Stepwise redesign of a minibinder against a CerR family protein

The target was a CerR family C-terminal domain-containing protein from Sphingomonas.

Target sequence: MLLVQARLLEVAIAEFGSKGLDGASTRGIAARAGTAMSSISYHYGSKEGLYLAAADHIGRRMGEEMADLLEPSDVDERDPAAARVAIQRMLERFADKMAGHATDGWALFVAREQTHPGAAFDRLFDGGMGRVLNRLVNLVRVAAGPMNRHTAAIAAVTLFGQVLALRSSRAACLRLLCADELSGVVLVDLKRRIAANTDAMLDRLAVEARETRP

Starting binder sequence: SEVETLGSLFAYFISVLQELDEVSDDSDDDDGREEVNRQIMRIFFLIFAIAFSDDDDDDDDSGGDGDENRKIVLKILQEDIQELERLIEKMKQ

Folding the sequences together gives this model.
């Protein structure tokens, strides 16, 4: 599963993303990856097998990058103070990612697969990215106290929104901060603000959880 | 018909999630509640994937296939949020 097969999977991700499973050609993928059609048949069995392998590759790469955030810790899941620290670590890692630059990649593949969910969707969601998000939702419930699933999900989404803004509104952020990049002292100050806001949001959620208990 | 950016669609998602607070927790529709929860996590997952793998609002003006792919992704995201809105409205009835 060497450099040639990794390149094949990257080409496959791009082709399946742009054209979909049905529209993509295994011959075209092989040609662009610089490999023989027989290699696809031998290693993946079929176009559908290659598609599932592409999904596995996305999930694996994402999971490897976030691996330390997925390490289990019974303390984090039972101790509100430890869960709060874990949330802060996750959001700090996300801030570093959102402040940096990303290459074109997997979003279209993921988006198309969500239109018609199947085995590839299960591999994408369970392979790393879905586990990171589910962990954030669970940590909110530990840090702030009992709440129903959708309240915890909304809270996790809004916590993530602070970090998302560094990517989705980068130009506005740079303009308001009079900066050329989200780096150095600017990024340190942003992360400090996000951390303080996160504590305040979790404190407020904890108050609300106590007020709504029967 | 509106300008579609990841930021504007995220705001739309938040607004739809706030409508869910109007639905009673005492509902006997457990299947509807589970479907809504799954849709929320699907949307969150897609937003995460877009943000993780692609620069939003990067005005490098490439104009190529990357720009078209981004339009397709954001359209799918918008449709997923619209589906969540429909599911929540169904639960209110």
């Amino acid at each position: 599963m060497l450099l040639v097969q990794a390149r094949l999977l990257e080409v496959a991700i791009a082709e399946f993303g742009s054209k979909g499973l049905d529209g993509a050609s295994t011959r075209g993928i092989a040609a662009r990856a610089g490999t023989a059609m027989s290699s696809i048949s031998y290693h993946y069995g079929s176009k559908e097998g290659l598609y599932l392998a592409a999904a596995d590759h996305i999930g694996r790469r994402m999971g490897e990058e976030m691996a330390d955030l997925l390490e289990p810790s019974d303390v984090d899941e039972r101790d509100p103070a430890a869960a709060r620290v874990a949330i802060q670590r996750m959001l700090e890692r996300f801030a570093d990612k959102m402040a940096g630059h990303a290459t074109d990649g997997w979003a279209l593949f993921v988006a198309r697969e969500q239109t018609h969910p199947g085995a590839a969707f299960d591999r994408l969601f369970d392979g790393g990215m879905g586990r990171v998000l589910n962990r954030l939702v669970n940590l909110v419930r530990v840090a702030a106290g009992p709440m129903n699933r959708h309240t915890a999900a909304i809270a996790a989404v809004t916590l993530f929104g602070q970090v998302l803004a560094l990517r989705s509104s980068r130009a506005a952020c740079l303009r308001l901060l009079c900066a050329d990049e989200l780096s150095g002292v600017v990024l340190v100050d942003l992360k400090r603000r996000i951390a303080a806001n996160t504590d305040a949001m979790l404190d407020r959620l904890a108050v609300e959880a106590r007020e709504t208990r029967p | 018909s509106e300008v579609e950016t990841l930021g504007s669609l995220f705001a739309y998602f938040i607004s739809v999630l706030q409508e869910l607070d109007e639905v009673s927790d005492d509902s006997d529709d457990d299947d509807g509640r589970e479907e809504v929860n799954r849709q929320i996590m699907r949307i969150f997952f897609l937003i995460f994937a877009i943000a993780f793998s692609d620069d939003d609002d990067d005005d490098d003006d490439s104009g190529g296939d990357g720009d078209e792919n981004r339009k397709i992704v954001l359209k799918i995201l918008q449709e997923d949020i619209q589906e969540l809105e429909r599911l929540i409205e169904k639960m209110k009835q």

All structures and effects on binding described here were predicted by computation, and none was measured in a laboratory.

The first step made the substitution Phe44Leu in the binder's second helix, and the mutant was predicted to bind far less avidly than the starting design. Phe44 had lain against a hydrophobic patch formed by target residues Leu133, Ala156, Val157 and Phe160, whereas leucine reached only Leu133 and Val157. The smaller side chain apparently could not cover this surface as the ring had. The starting design remained the incumbent, the best design so far and the basis for the next step.

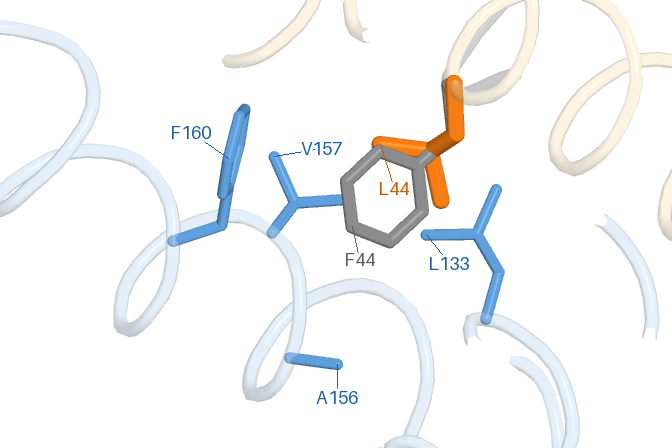
Phe44Leu, with the old side chain in gray, the new one in orange, and target residues Leu133, Ala156, Val157 and Phe160 in blue. Only one of the repeated predictions is pictured each time, with dashes for its possible hydrogen bonds; the text counts only contacts that most of the models share.

Step 2 paired Leu46His in the second helix with Ile72Val in the third, and the predicted direction of binding was downward. His46 kept leucine's contact with target Ala111 and added Gln114, while Val72 still met target Leu108. A polar ring in a nonpolar spot, or the loss of a methyl group, might have been responsible. Neither substitution was kept.

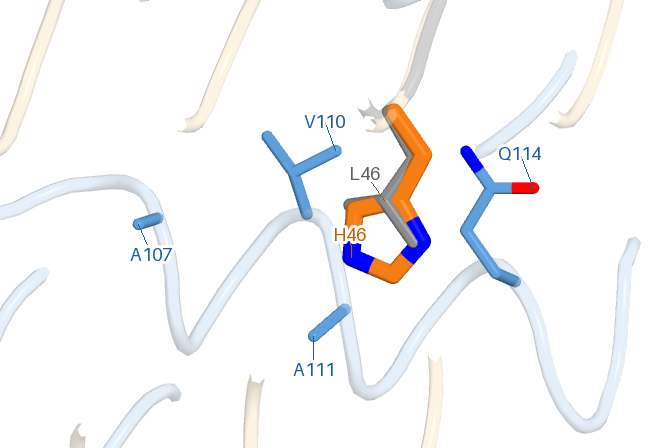
Leu46His beside target residues Ala107, Val110, Ala111 and Gln114.

With Gly7Ala, Asp21Pro and Phe52Tyr in step 3, the binder was expected to bind much less tightly. Phe52, near the end of the second helix, had touched target Met62, Glu65, Met66, Lys97 and Trp106. Tyrosine retained only Glu65 and Met66, although its backbone gained a hydrogen bond to target Arg167. The added hydroxyl may have fitted poorly, but proline could also have distorted the first helix, so the cause was uncertain. All three were discarded.

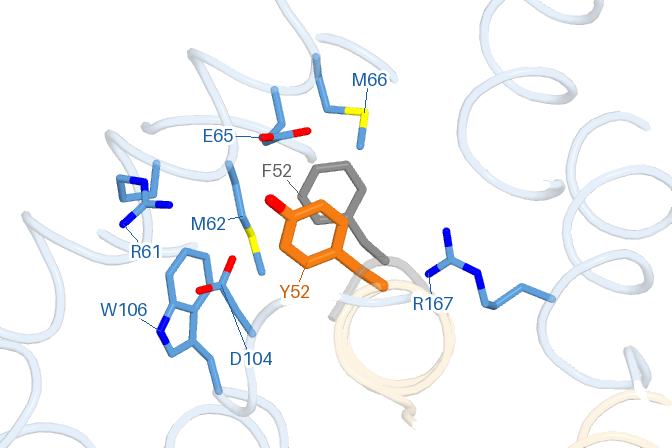
Phe52Tyr among target residues Met62, Glu65, Met66, Trp106 and Arg167.

When Val36Ala and Asn37Tyr were applied to the second helix in step 4, predicted binding went up. Position 36 had no lasting contact with the target in either form. Asn37 had only grazed target Arg149 and His150, whereas tyrosine rested against Arg149 and Ala153, and binder Glu34 gained a salt bridge to that arginine. The ring's longer reach was the likelier explanation, although neither substitution was tested alone. Both entered the new incumbent.

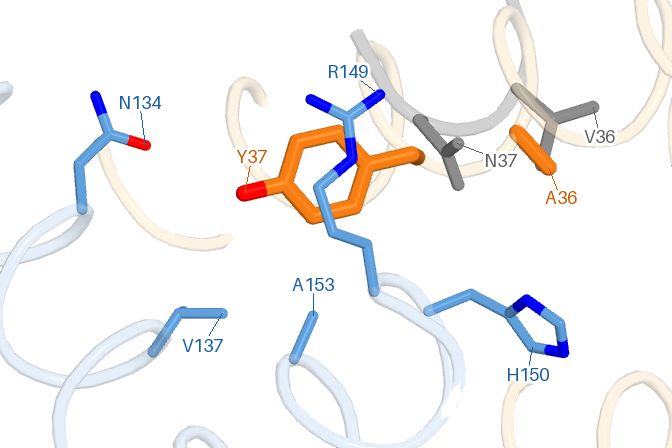
Asn37Tyr and Val36Ala with target residues Arg149, His150 and Ala153.

The Asp21Glu mutant of step 5 was predicted to bind about as avidly as the incumbent. In the first helix, the extra methylene turned a glancing approach to target Ile154 into a real contact. A charged side chain probably had little to gain from that nonpolar neighbor, and aspartate stayed.

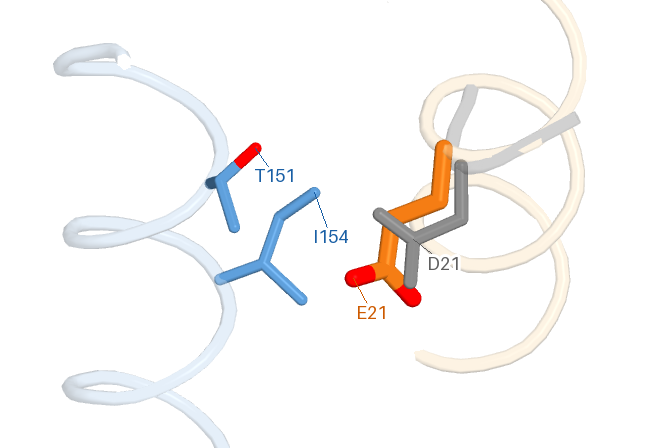
Asp21Glu near target residues Thr151 and Ile154.

For step 6, which combined Phe10Tyr, Asp54Thr and Val73Ala, predicted binding moved in neither direction. In the first helix, Tyr10 preserved the ring's contacts with target Val157, Gly161 and Leu164 and added a hydrogen bond to the Val157 backbone. The backbone of loop residue Thr54 bonded to target Arg167, while Ala73 in the third helix lost target Ala107 and Ala111. Gains and losses may have canceled, and the incumbent stood.

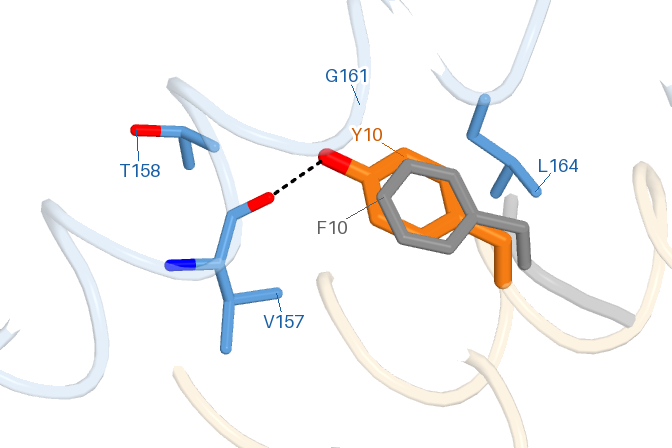
Phe10Tyr with target residues Val157, Thr158, Gly161 and Leu164.

With Gly7Glu in step 7, the binder was expected to bind about as tightly as before. Glycine in the first helix had scarcely reached target Ser168, and glutamate formed a hydrogen bond to Ser169. Such a bond often merely replaces one to water, which could explain the lack of benefit. Glycine was retained.

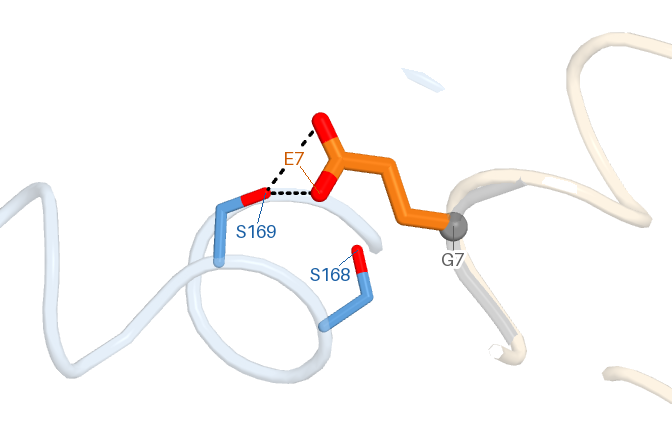
Gly7Glu beside target residues Ser168 and Ser169.

When Phe10Leu was applied in step 8, predicted binding fell steeply. Phenylalanine had spanned target Val157, Gly161 and Leu164, but leucine touched only Gly161. A glycine leaves a shallow hollow on a helix, and a broad ring seemed necessary to reach the side chains around this one. That reading also fitted the earlier tolerance of tyrosine. The substitution was rejected.

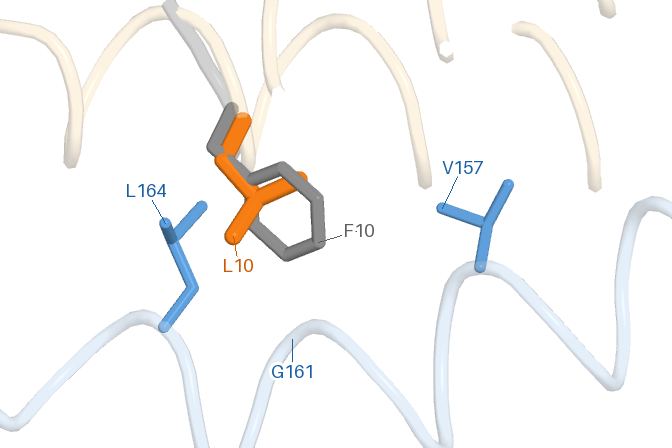
Phe10Leu facing target residues Val157, Gly161 and Leu164.

The Glu34Met mutant of step 9 was expected to bind much as the incumbent did. Methionine gave up the salt bridge from the second helix to target Arg149 and only brushed that residue. The charge pair therefore seemed to contribute little, making it an unlikely source of the gain in step 4. The incumbent was unchanged.

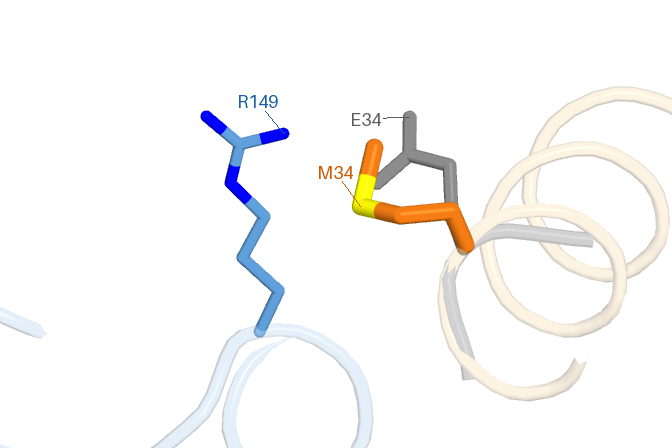
Glu34Met next to target residue Arg149.

Step 10 introduced Phe52Trp, and the predicted direction of binding was upward. In the incumbent, Phe52 touched target Met66, Lys97 and Met98. Tryptophan kept these, extended to Met62, Glu65 and Phe94, and formed a hydrogen bond with Glu65. The indole appeared to suit both features of this pocket, offering a large nonpolar face to the methionines and an NH donor to the glutamate. Trp52 was carried forward.

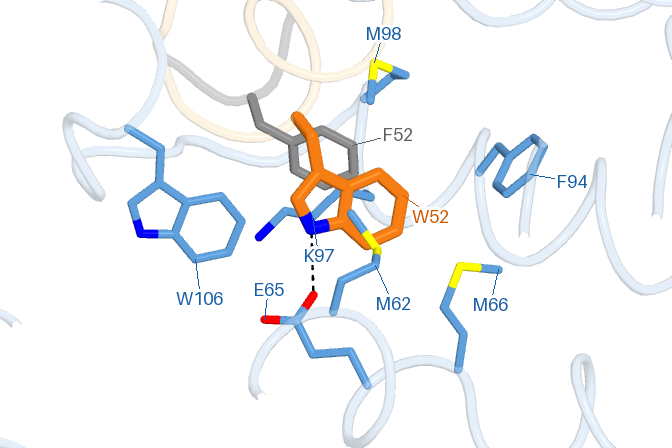
Phe52Trp among target residues Met62, Glu65, Met66, Phe94, Lys97 and Met98.

With Arg42Ala and Trp52His in step 11, the binder was expected to bind far less tightly. Ala42 in the second helix kept a backbone hydrogen bond to target Gln114 and gained contact with Phe121. His52 still bonded to target Glu65 but lost Met62, Met66, Phe94, Lys97 and Met98. Although the substitutions were not separated, this suggested that filling the pocket mattered more than the hydrogen bond alone. The pair was dropped.

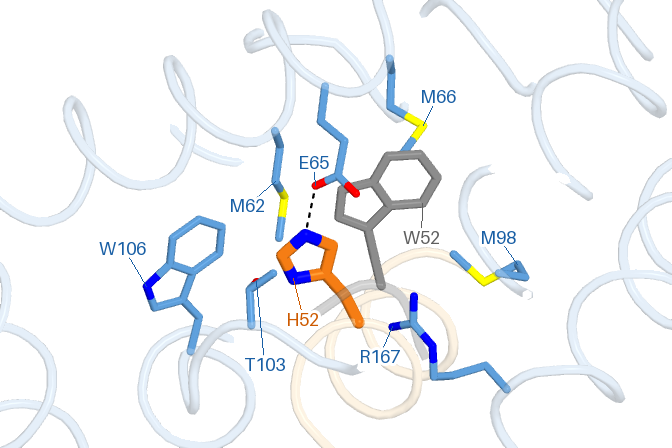
Trp52His with target residues Met62, Glu65, Met66, Met98 and Trp106.

When Phe44Leu, Asp54Thr and Val73Leu were applied in step 12, predicted binding went down. Leu44 reached target Phe160 this time but again missed Ala156. Thr54 exchanged a hydrogen bond to target Gly105 for a backbone bond to Arg167, and Leu73 lost target Ala111. The decline agreed with the first step, though it could not be assigned to position 44 alone. None of these was kept.

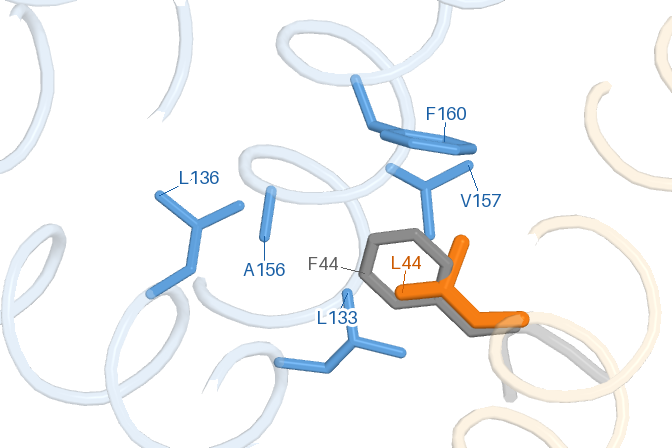
Phe44Leu among target residues Leu133, Leu136, Ala156, Val157 and Phe160.

The mutant of step 13, carrying Asp30Glu, Ser53Phe and Asp56Tyr, was predicted to bind more avidly than the incumbent. At the end of the second helix, Phe53 kept serine's contact with target Trp106 and its backbone bonds to Asp104 and Gly105. It gave up a hydrogen bond to target Ala107 but reached the nonpolar Ile58, Met62 and Met129, while binder Asp54 gained bonds to the backbone of target Trp106 and Ala107. Glu30 made no stable contact, and Tyr56 in the loop only skimmed the target. Burial of the new phenyl ring was thus a plausible but unproven cause. All three joined the incumbent.

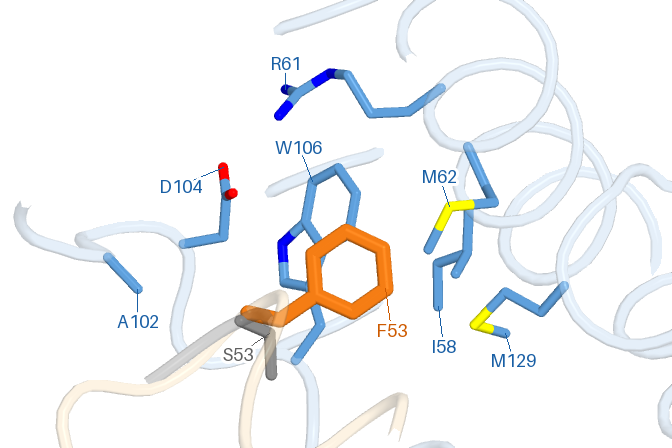
Ser53Phe with target residues Ile58, Met62, Asp104, Trp106 and Met129.

For Leu6Ile, Phe44Tyr and Asp58Glu in step 14, the predicted shift in binding was downward. Ile6 in the first helix still touched target Ser168, while Glu58 in the loop kept its backbone bond to that serine but no longer lay against it. Tyr44 had the same neighbors as phenylalanine, so the contacts offered no clear explanation. Burying an unpaired hydroxyl in the hydrophobic patch was one possible cost. The set was rejected.

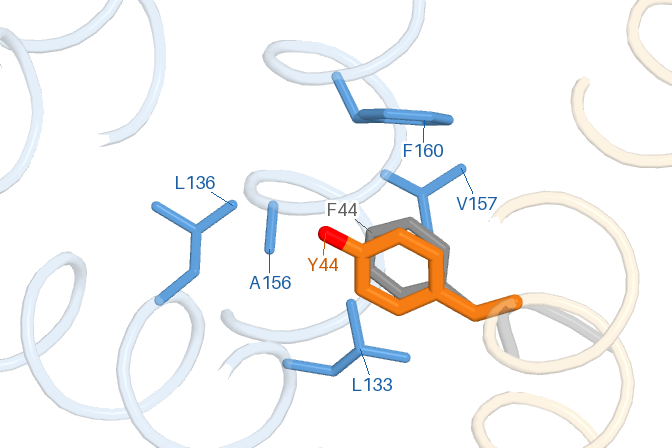
Phe44Tyr facing target residues Leu133, Ala156, Val157 and Phe160.

With Arg42Tyr and Ile47Val in step 15, the binder was expected to bind about equally tightly. Tyr42 kept the backbone bond to target Gln114 but traded arginine's other contacts there for the rings of Phe121 and Phe125. Val47, further along the second helix, still met target Leu164. The polar and aromatic interactions may have been of similar worth, and the incumbent remained.

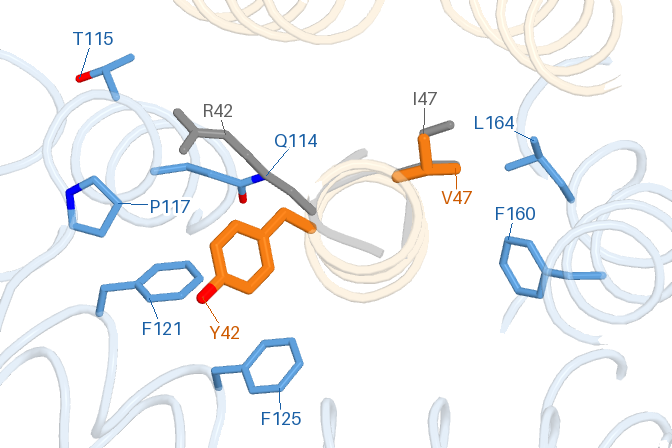
Arg42Tyr and Ile47Val with target residues Gln114, Phe121, Phe125 and Leu164.

When Ala51Gly was applied in step 16, predicted binding stayed roughly flat. This second-helix position and the adjacent Trp52 both lost touch with target Met98, while the backbone hydrogen bond to target Arg167 survived. The methyl group appeared dispensable, but removing it brought no advantage, and alanine stayed.

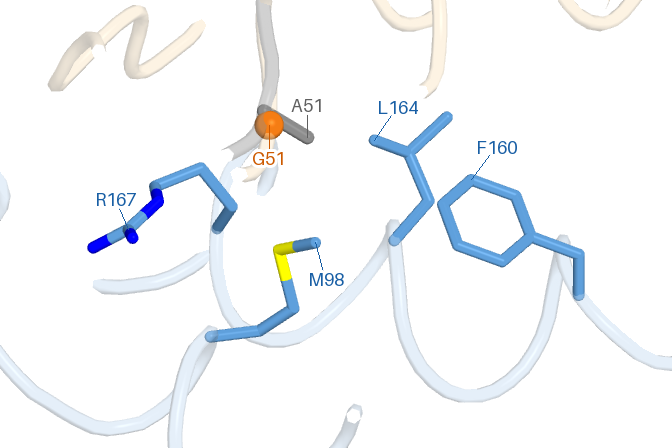
Ala51Gly near target residues Met98, Phe160, Leu164 and Arg167.

The mutant of step 17, carrying Phe13His, Leu17Asp and Ile76Leu, was predicted to bind far less avidly. Phe13 and Leu17 in the first helix had together covered target Val157 and Ile154, and Ile76 in the third had met target Ala111. The mutant could not be placed reliably on the target, so its contacts were unknown. Putting polar and charged groups on a hydrophobic face seemed a likelier cause than the conservative change at position 76. All three were discarded.

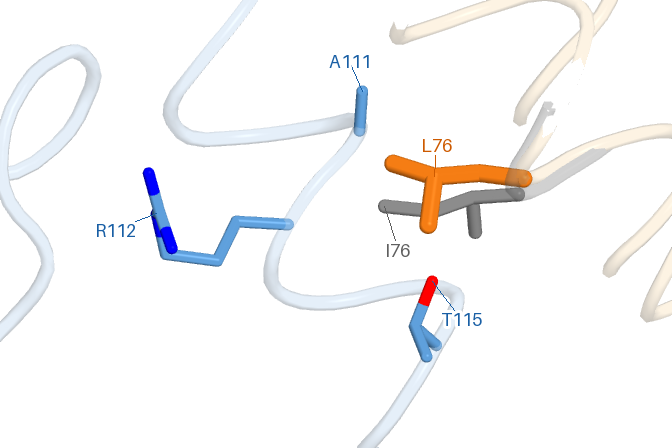
Ile76Leu with target residues Ala111, Arg112 and Thr115.

Step 18 combined Asp25Leu, Ala49Gly and Phe53Tyr, and predicted binding showed no clear shift. Leu25 lost a hydrogen bond from its loop to target Asn148, and Gly49 in the second helix lost target Val110 and only grazed Met129. Tyr53 kept target Ile58, Asp104 and Trp106 but not Met62 or Met129. Either the lost contacts were minor, or renewed contact between binder Asp55 and target Ala102 compensated. The incumbent was retained.

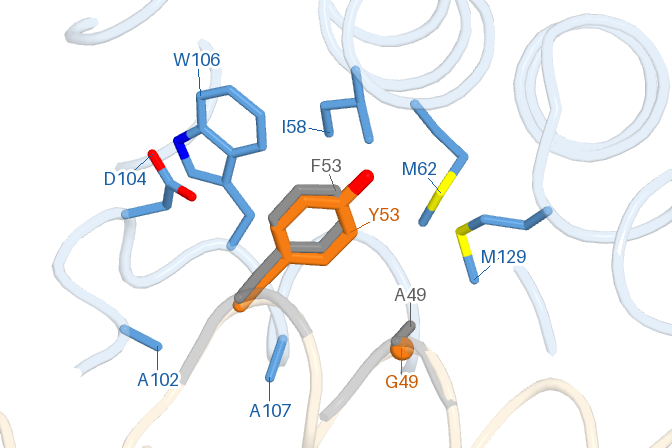
Phe53Tyr and Ala49Gly with target residues Ile58, Met62, Asp104, Trp106 and Met129.

The best design overall was that of step 13. It carried Asp30Glu, Val36Ala, Asn37Tyr, Phe52Trp, Ser53Phe and Asp56Tyr, had a confidently modeled interface, and was predicted to bind far better than the starting design.

Final binder sequence: SEVETLGSLFAYFISVLQELDEVSDDSDDEDGREEAYRQIMRIFFLIFAIAWFDDYDDDDDSGGDGDENRKIVLKILQEDIQELERLIEKMKQ

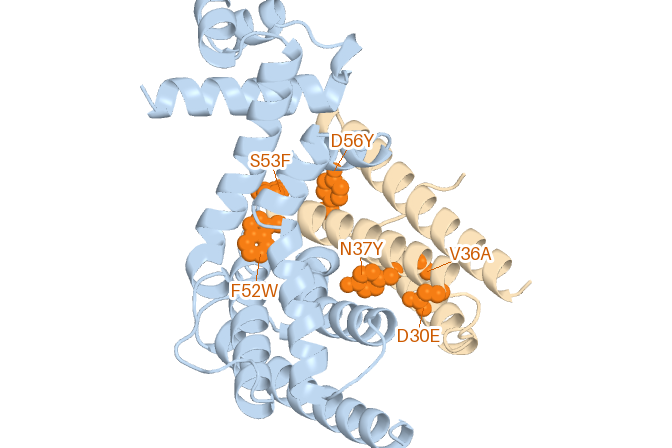
The final complex, with the target in pale blue, the binder in pale orange, and side chains that differ from the start as orange spheres.

The predictions favored a binder that laid aromatic rings on the target's hydrophobic surfaces. Single substitutions supported phenylalanine at binder position 44, against target Leu133, Ala156, Val157 and Phe160; a ring at position 10, over target Gly161; and tryptophan at position 52, in the methionine-rich pocket beside target Glu65. Combined substitutions gave less direct support to tyrosine at binder position 37, an aromatic residue at 53, and nonpolar residues at 13, 17 and 46.

The predictions argued against leucine at binder positions 10 and 44 and, less certainly, against tyrosine at 44, tyrosine or histidine at 52, proline in the first helix, and polar groups at 13 and 17. Adding a hydrogen bond at position 7 or removing the salt bridge at 34 made little difference. Predicted binding appeared to depend mainly on matching each nonpolar patch with a side chain of suitable size and shape.